Substitutions in a nanobody designed against chorismate lyase

The target is chorismate lyase from Moraxellaceae, possibly a single domain of it: MQNQPMPPKIFSHLPNELHHTKLASWLVANGSLTAKIEQFSAQKLIVKPTFEGRQMLTLPEIKQLQLPMRPHSAWVRESLLFGKAGESAWIKARSVFGFHILSGKGRKLANLGQCPIGYVIFARPCAVLVNRHYQLTADGWQRQSVYRWYGKHLLISEIFLSDFVDKYLS

The starting nanobody, numbered sequentially rather than by an antibody scheme: DVQLVESGGGLVQPGGSLRLSCAASESLPSIPNVAWYRQGPGEQRELVAVITRYGRARYADSVKGRFTISRDNAKNMVYLLMSNLRPEDTAVYYCNRSERSPWGQGTQVTVSS

Predicted starting complex, target first:
């Protein structure tokens, strides 16, 4: 499926206003965000799961995963990521993956607990970035990455929370 | 539970200006971000502007350079100053702390000659 023009609020490339910002290098970074955070903070990432289970997908998620335009459900995991002890969360993360990956080689994704998803999908085999979009949200800039892993697609949405960005990446 | 109440909408001619107000029912400083959204006729609600606890503002491309968001923590108020208004700015405007928080009634802005 070809990339389509995104609605005015969703970008298929980094918006020009973000070029030359410290945040830009985080939004476009390949590979494990967990590793980047831990290298930056010199501390282990703390993951606080806030939701995990079956959920109906939003219309933007259906479009980004290039699924048929009808209702879909998936396994969803939401977490807050803390880069430094005693600080507010740095990232609000939402991972979406289909049940077919959970019934096969990716079944451990349903049982991560406090394990960062990046430790699993960027190990062996390593997930491959297929597409990424950016969106300004009320909580901060969001990147939404579609990965291919074990031949299936999953979506990881990460909001770079404004307290983190304002303190460290402005 | 903090409630945000919109006001200040009205009818204005193209090129005109209008200031919207968002009154917080209690401590605004406890809210990291406040955002203005709008929903035009038959359209989905869209983000317009965001202001952080530290006063950093961000804007949708469609309003950049014309709208200014500001935050007065002492008065528990957030404002949206809209300048050089266009007919496509016609919408119900909402302030909210996140898309998952309850929405208020909004305030109607109509830009028409």
């Amino acid at each position: 499926m070809q990339n389509q023009p995104m609605p005015p609020k969703i970008f298929s490339h980094l918006p020009n206003e973000l070029h030359h910002t410290k945040l830009a290098s985080w939004l476009v970074a390949n590979g494990s965000l967990t590793a980047k955070i831990e290298q930056f903070s010199a501390q282990k990432l703390i993951v606080k799961p806030t939701f995990e289970g079956r959920q109906m997908l939003t219309l933007p998620e259906i479009k980004q995963l290039q699924l048929p335009m009808r209702p879909h459900s998936a396994w969803v995991r939401e977490s807050l990521l803390f880069g430094k002890a005693g600080e507010s969360a740095w990232i609000k993360a939402r991972s979406v993956f289909g049940f077919h990956i959970l019934s096969g080689k990716g079944r451990k994704l349903a049982n991560l607990g406090q394990c960062p998803i990046g430790y699993v999908i960027f190990a062996r085999p390593c997930a491959v970035l297929v597409n990424r979009h950016y969106q300004l949200t009320a909580d901060g800039w969001q990147r939404q990455s579609v990965y291919r892993w074990y031949g299936k697609h999953l979506l990881i949405s990460e909001i770079f929370l404004s307290d983190f960005v304002d303190k460290y990446l402005s | 539970d903090v409630q945000l109440v919109e006001s200040g909408g009205g009818l204005v001619q193209p090129g005109g200006s209008l200031r919207l107000s968002c009154a917080a029912s209690e401590s605004l400083p406890s809210i990291p971000n406040v955002a203005w959204y709008r929903q035009g006729p038959g359209e989905q609600r869209e983000l317009v502007a965001v202001i952080t606890r530290y006063g950093r503002a961000r804007y949708a491309d469609s309003v950049k350079g014309r709208f200014t968001i500001s935050r007065d923590n002492a008065k528990n108020m957030v404002y949206l100053l809209m300048s050089n208004l266009r007919p496509e700015d016609t919408a119900v405007y909402y302030c909210n702390r996140s898309e998952r928080s309850p929405w208020g009634q909004g305030t109607q802005v109509t830009v028409s000659s």

All structures and changes in binding here are predictions, not measurements.

The first mutant, R53->Y in the nanobody's CDR2, is a far poorer predicted binder than the starting design, our initial baseline. The arginine forms a salt bridge with the target's D163, and with tyrosine in its place the complex can no longer be modelled reliably. Tyrosine has no positive charge to offer an aspartate, which suggests that this charge pair helps anchor the loop.

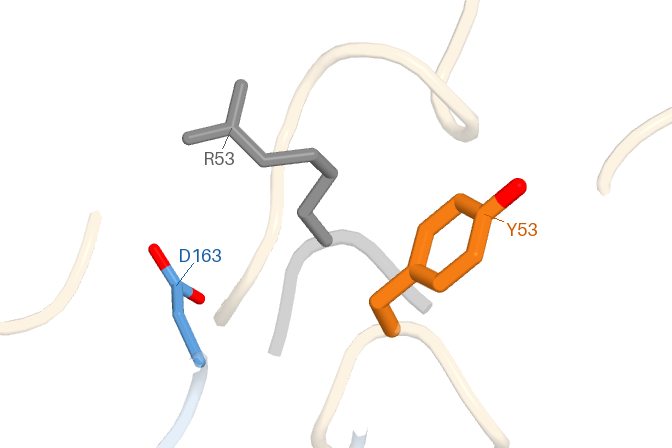
R53->Y beside the target's D163, with the old side chain in gray, the new one in orange and target residues in blue. The close-ups each come from a single predicted structure, whose polar contacts are dashed; the discussion ignores those that don't recur across predictions.

Y59->F, also in CDR2, leaves predicted binding about where it was. Either ring only grazes the target's L136, so the tyrosine's hydroxyl seems to have little to do at the interface. A salt bridge appears between the nanobody's D61 and the target's K9, without a net benefit, and the baseline stays.

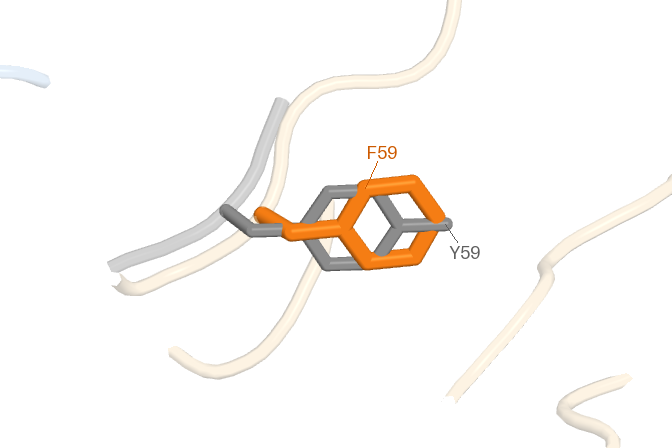
Y59->F, with no target residue near enough to draw.

Combining R53->Y + R56->K in CDR2 gives a much poorer predicted binder, with no dependable binding pose. In the baseline, R53 pairs with the target's D163 and R56 lies against its D166. The tyrosine was just as damaging alone, so we learn little about lysine at 56 except that it provides no rescue.

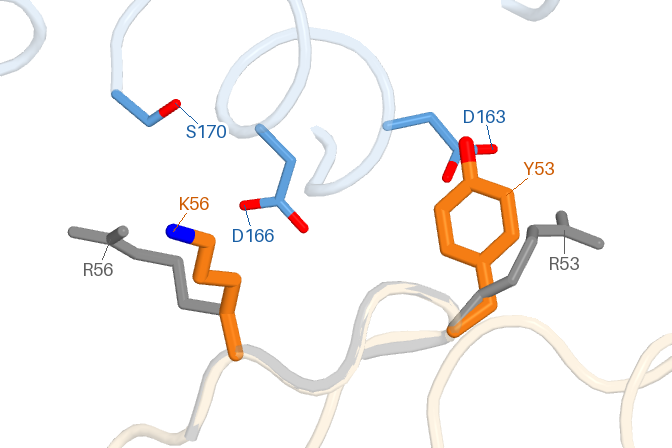
R53->Y + R56->K laid onto the earlier design's pose, with the target's D163, D166 and S170.

With Y54->N, the prediction hardly moves. The CDR2 tyrosine rests against the target's D163 and D166, while the smaller asparagine just brushes D166. Giving up the ring costs little, perhaps because an aromatic surface gains little from lying on charged carboxylates. The baseline keeps its tyrosine.

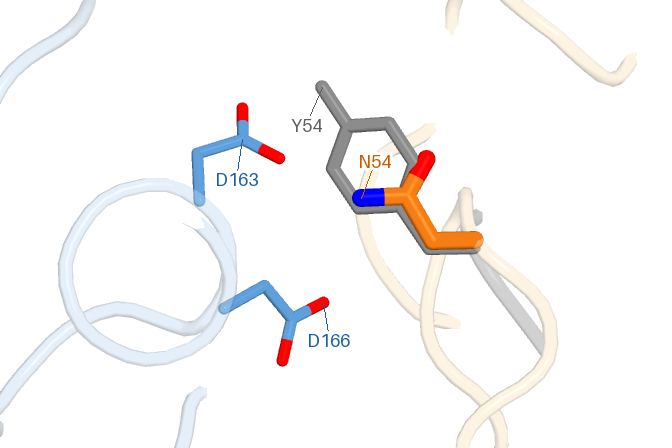
Y54->N next to the target's D163 and D166.

A35->V + Y54->K makes a better predicted binder. In CDR1, alanine scarcely reaches the target's A138, whereas valine's extra methyl groups sit against it. Lysine at 54 gives up the contact with D163 but stays on D166, bringing a positive charge to an acidic patch. Elsewhere, the nanobody's R45 gains a hydrogen bond to the backbone of the target's N3, and its V50 eases away from A138. Either substitution could be responsible for the gain, and both go into the new baseline.

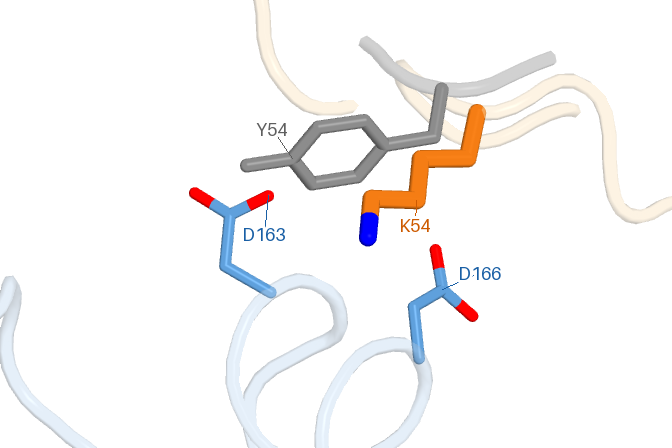
Y54->K with the target's D163 and D166.

Next comes V50->H in CDR2, a poorer predicted binder. Valine only skims the target's T137 and A138, while histidine presses against A138 and hydrogen bonds to its backbone. That looks like progress, but the nanobody's Y37 loses its contact with the target's P5. The larger side chain may disturb how the surrounding surfaces fit together.

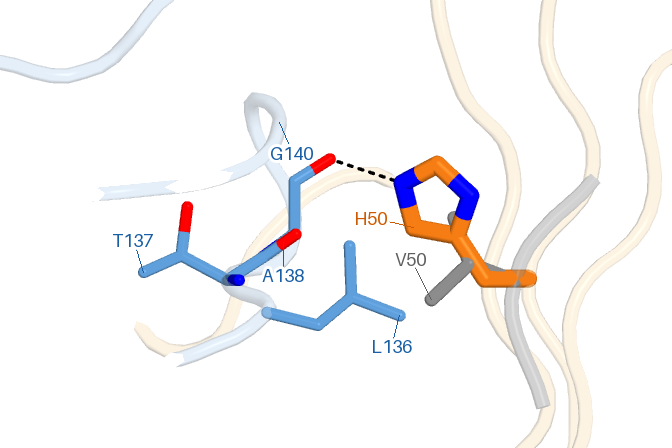
V50->H among the target's L136, T137, A138 and G140.

The mutant N33->T + V50->T is a far poorer predicted binder, and its position on the target becomes uncertain. N33 in CDR1 had hydrogen bonded to the target's S162 and to the backbone of A138, and a shorter threonine may be unable to span them. Threonine at 50 keeps valine's shape but puts a hydroxyl beside the target's T137 and A138. The two effects cannot be separated here.

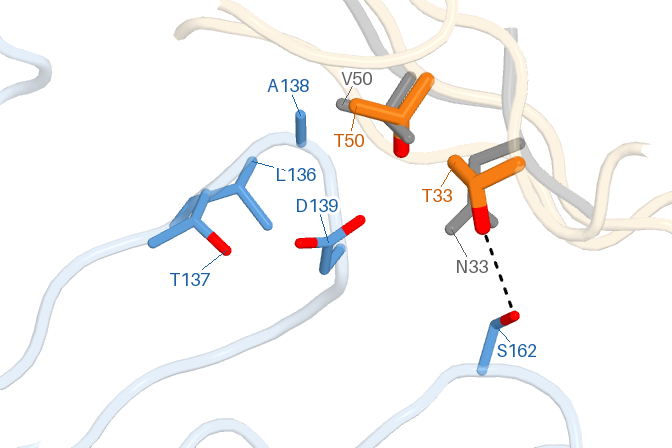
N33->T + V50->T with the target's L136, T137, A138, D139 and S162.

Predicted binding falls sharply with K54->Y + S98->L, which also yields no trustworthy complex. The first substitution swaps the lysine lying on the target's D166 for the original tyrosine. The second puts leucine in CDR3, where a small serine had been just within reach of the target's A138. Since the starting design accommodates Y54, crowding by the leucine is the likelier cause, though it is not tested alone.

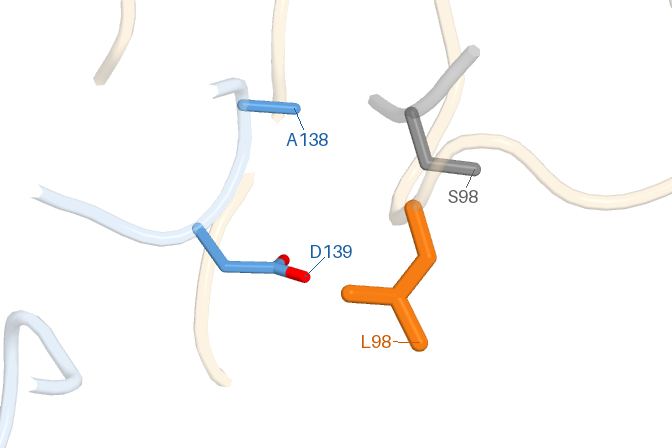
S98->L near the target's A138 and D139.

T52->S produces a better predicted binder and becomes the baseline. This CDR2 residue keeps its hydrogen bond to the target's D166, but loses a methyl group and its contact with S162. Around it, the nanobody's E46, R56 and D61 gain contacts with the target's M6, V165 and F11 respectively, while R45 lets go of N3. The hydroxyl appears to be the useful part, and trimming the rest may let the nanobody settle more comfortably.

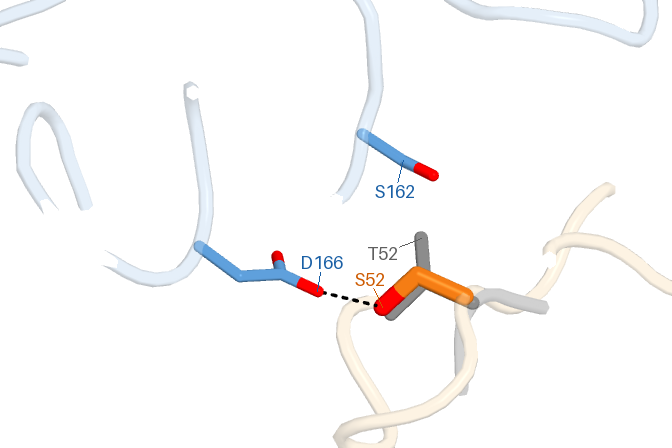
T52->S beside the target's S162 and D166.

Changing V50->L results in a poorer predicted binder. Leucine makes firmer contact with the target's A138 than valine does, and the nanobody's N33 adds a hydrogen bond to the backbone of the target's D139. These contacts do not explain the decline. Still, a polar and a nonpolar enlargement have now each hurt, which points to limited room at position 50.

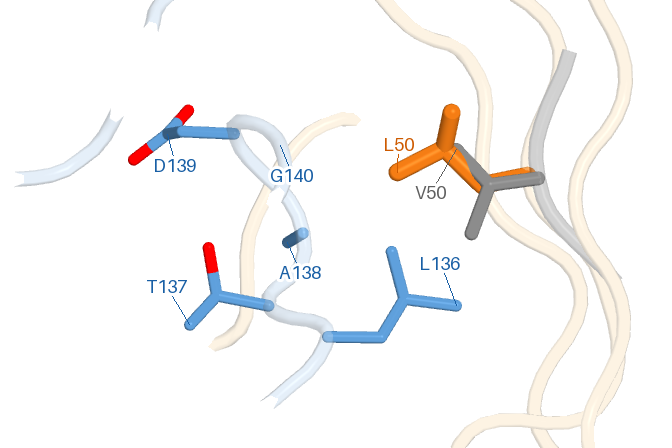
V50->L with the target's stretch from L136 to G140.

R58->M + R100->N is a far better predicted binder. In CDR2, the arginine at 58 lies against the target's L136, and methionine reaches both L136 and W141. A flexible, uncharged side chain is a natural partner for that leucine and tryptophan. In CDR3, R100 has by now lost the salt bridge it made with the target's E78 in the starting design, and neither it nor asparagine holds a lasting contact.

Other nanobody residues benefit too: N33 hydrogen bonds to the backbone of the target's D139, V50 meets L136, and R56 hydrogen bonds to S162. An unfavorable approach between the nanobody's D61 and the target's E17, both negative, also disappears. The methionine offers the more visible explanation, but the credit belongs to the pair, and both are carried forward.

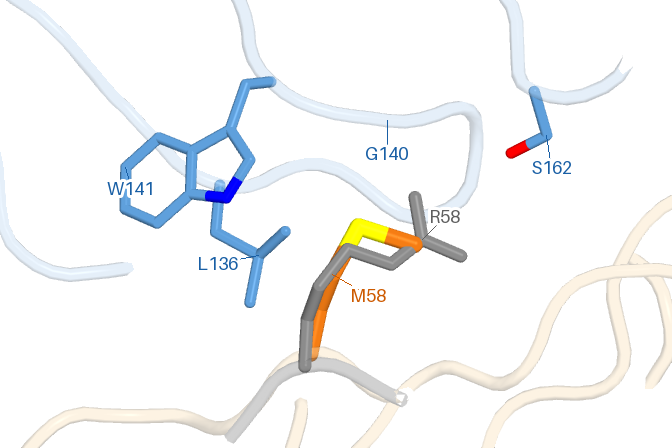
R58->M with the target's L136, G140, W141 and S162.

With R53->I + K54->H, the nanobody becomes a much poorer predicted binder. Histidine still lies on the target's D166, as lysine did, but isoleucine trades the salt bridge to D163 for a glancing touch. The hydrogen bonds from the nanobody's N33 and R56 to the target's D139 and S162 go as well. Histidine may contribute, but the result fits the earlier sign that position 53 needs its charge.

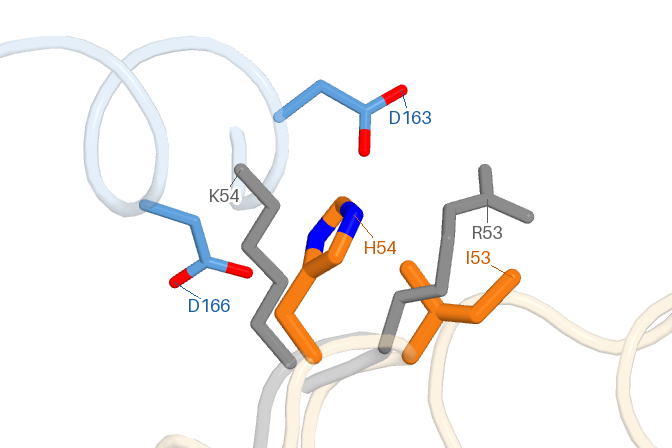
R53->I + K54->H facing the target's D163 and D166.

A far poorer predicted binder also comes from S52->R + E99->F, for which no convincing pose emerges. Arginine replaces the small serine that hydrogen bonds to the target's D166, and phenylalanine replaces a CDR3 glutamate resting on the target's P5. Arginine can pair with aspartate in principle, but a site that prefers serine to threonine may have no room for it. The bulky ring could be at fault too.

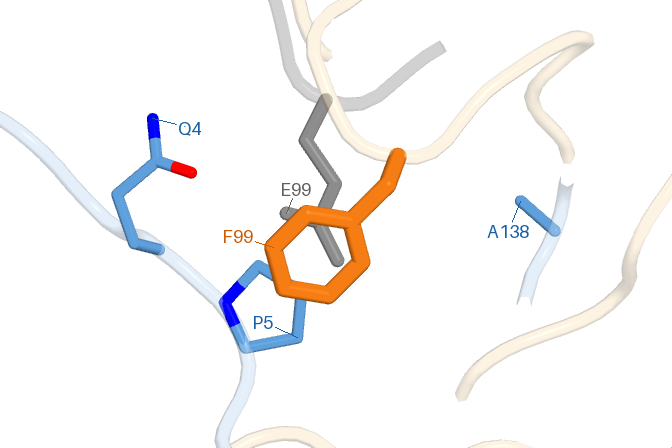
E99->F near the target's Q4, P5 and A138.

N33->G + V35->A, both in CDR1, gives a much poorer predicted binder. Glycine loses all of the asparagine's hydrogen bonds, to the target's S162 and the backbone of A138 and D139, while alanine at 35 still touches A138. The nanobody shifts, its R56 parting from the target's S162 and its M58 from W141. Alanine served in the starting design, so the missing asparagine is the stronger suspect.

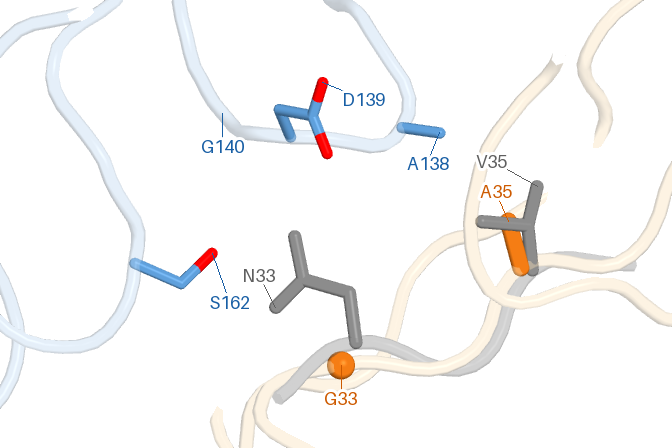
N33->G + V35->A with the target's A138, D139, G140 and S162.

K54->R makes no real difference to predicted binding. Arginine keeps the contact with the target's D166, adds a hydrogen bond to it involving the backbone, and reaches the target's K167. As with the earlier asparagine, contacts change here with little consequence, suggesting a tolerant position. Lysine stays in the baseline.

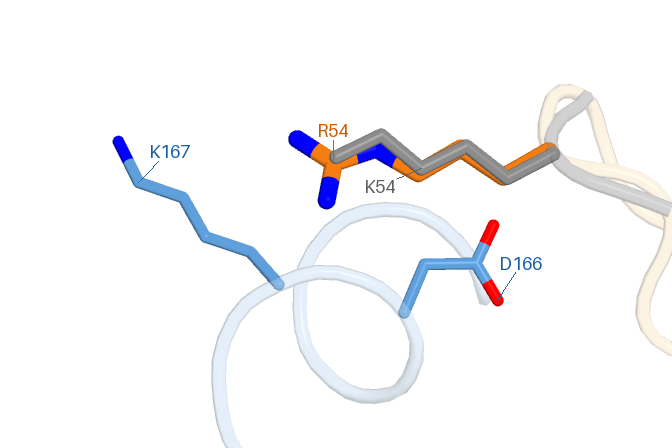
K54->R alongside the target's D166 and K167.

For Y59->M + E99->S, the predicted binder is neither better nor poorer, and the baseline is unchanged. Methionine, like tyrosine, sits at the fringe of the target's E17 and L136. Serine gives up the glutamate's contact with the target's P5. Unless the effects cancel, neither original side chain is contributing much.

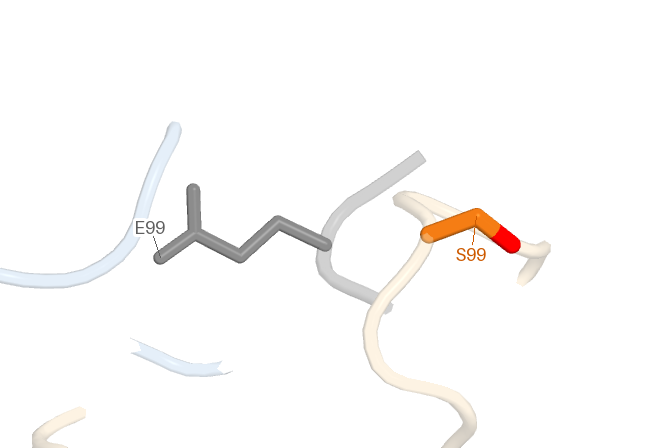
E99->S, with the old binder laid onto the new pose and no target residue close enough to show.

The mutant N33->W + R56->I is a far poorer predicted binder that cannot be placed on the target with any certainty. Tryptophan is much bulkier than asparagine and is unlikely to reproduce its hydrogen bonds to the target's A138, D139 and S162. Isoleucine removes an arginine that hydrogen bonds to the target's S162, leans on V165 and forms a salt bridge with D166. Either loss could plausibly be enough.

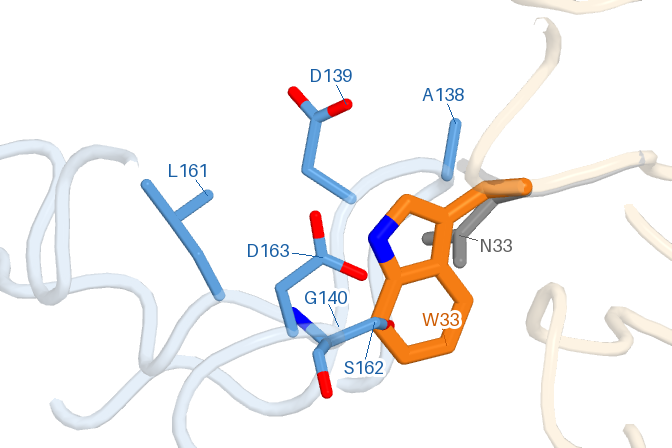
N33->W laid onto the earlier design's pose, with the target's A138, D139, G140, L161, S162 and D163.

The best design overall carries A35->V + T52->S + Y54->K + R58->M + R100->N. It is a far better predicted binder than the starting nanobody, with a confidently modelled interface.

Its sequence is: DVQLVESGGGLVQPGGSLRLSCAASESLPSIPNVVWYRQGPGEQRELVAVISRKGRAMYADSVKGRFTISRDNAKNMVYLLMSNLRPEDTAVYYCNRSENSPWGQGTQVTVSS

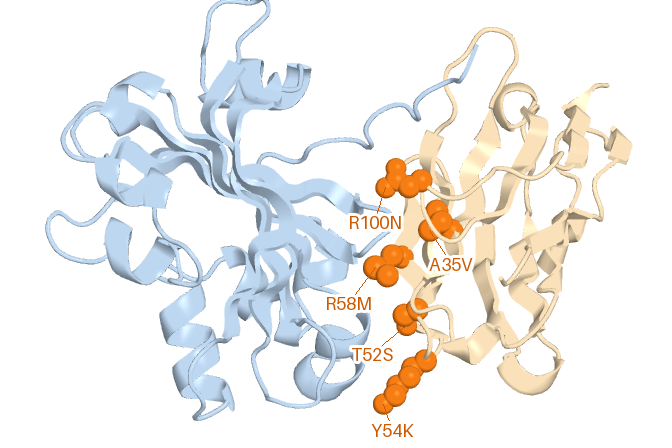
The final complex, with the target in pale blue, the nanobody in pale orange and side chains that differ from the start as orange spheres.

Against this target, the predictions favor positive and hydrogen-bonding side chains facing the helix that carries S162, D163 and D166. On the nanobody, that means arginine at 53 for D163, a small serine at 52 for D166, and probably arginine at 56. Asparagine at 33 links this helix to the target's A138 and D139 backbone, and every mutant replacing it fares much worse, though always with a second substitution. Against the target's L136, A138 and W141, the favored side chains are nonpolar and modest in size: valine at 35 and 50, the framework's leucine at 47, and methionine at 58.

Nanobody positions 54 and 59 allow more freedom, and 99 appears to accept a smaller residue. The predictions argue against removing the charge at 53 or enlarging 50, and less directly against bulk at 52 and 98. Extra contacts alone are a poor guide, since both larger residues at 50 touch the target more closely yet give poorer predicted binders.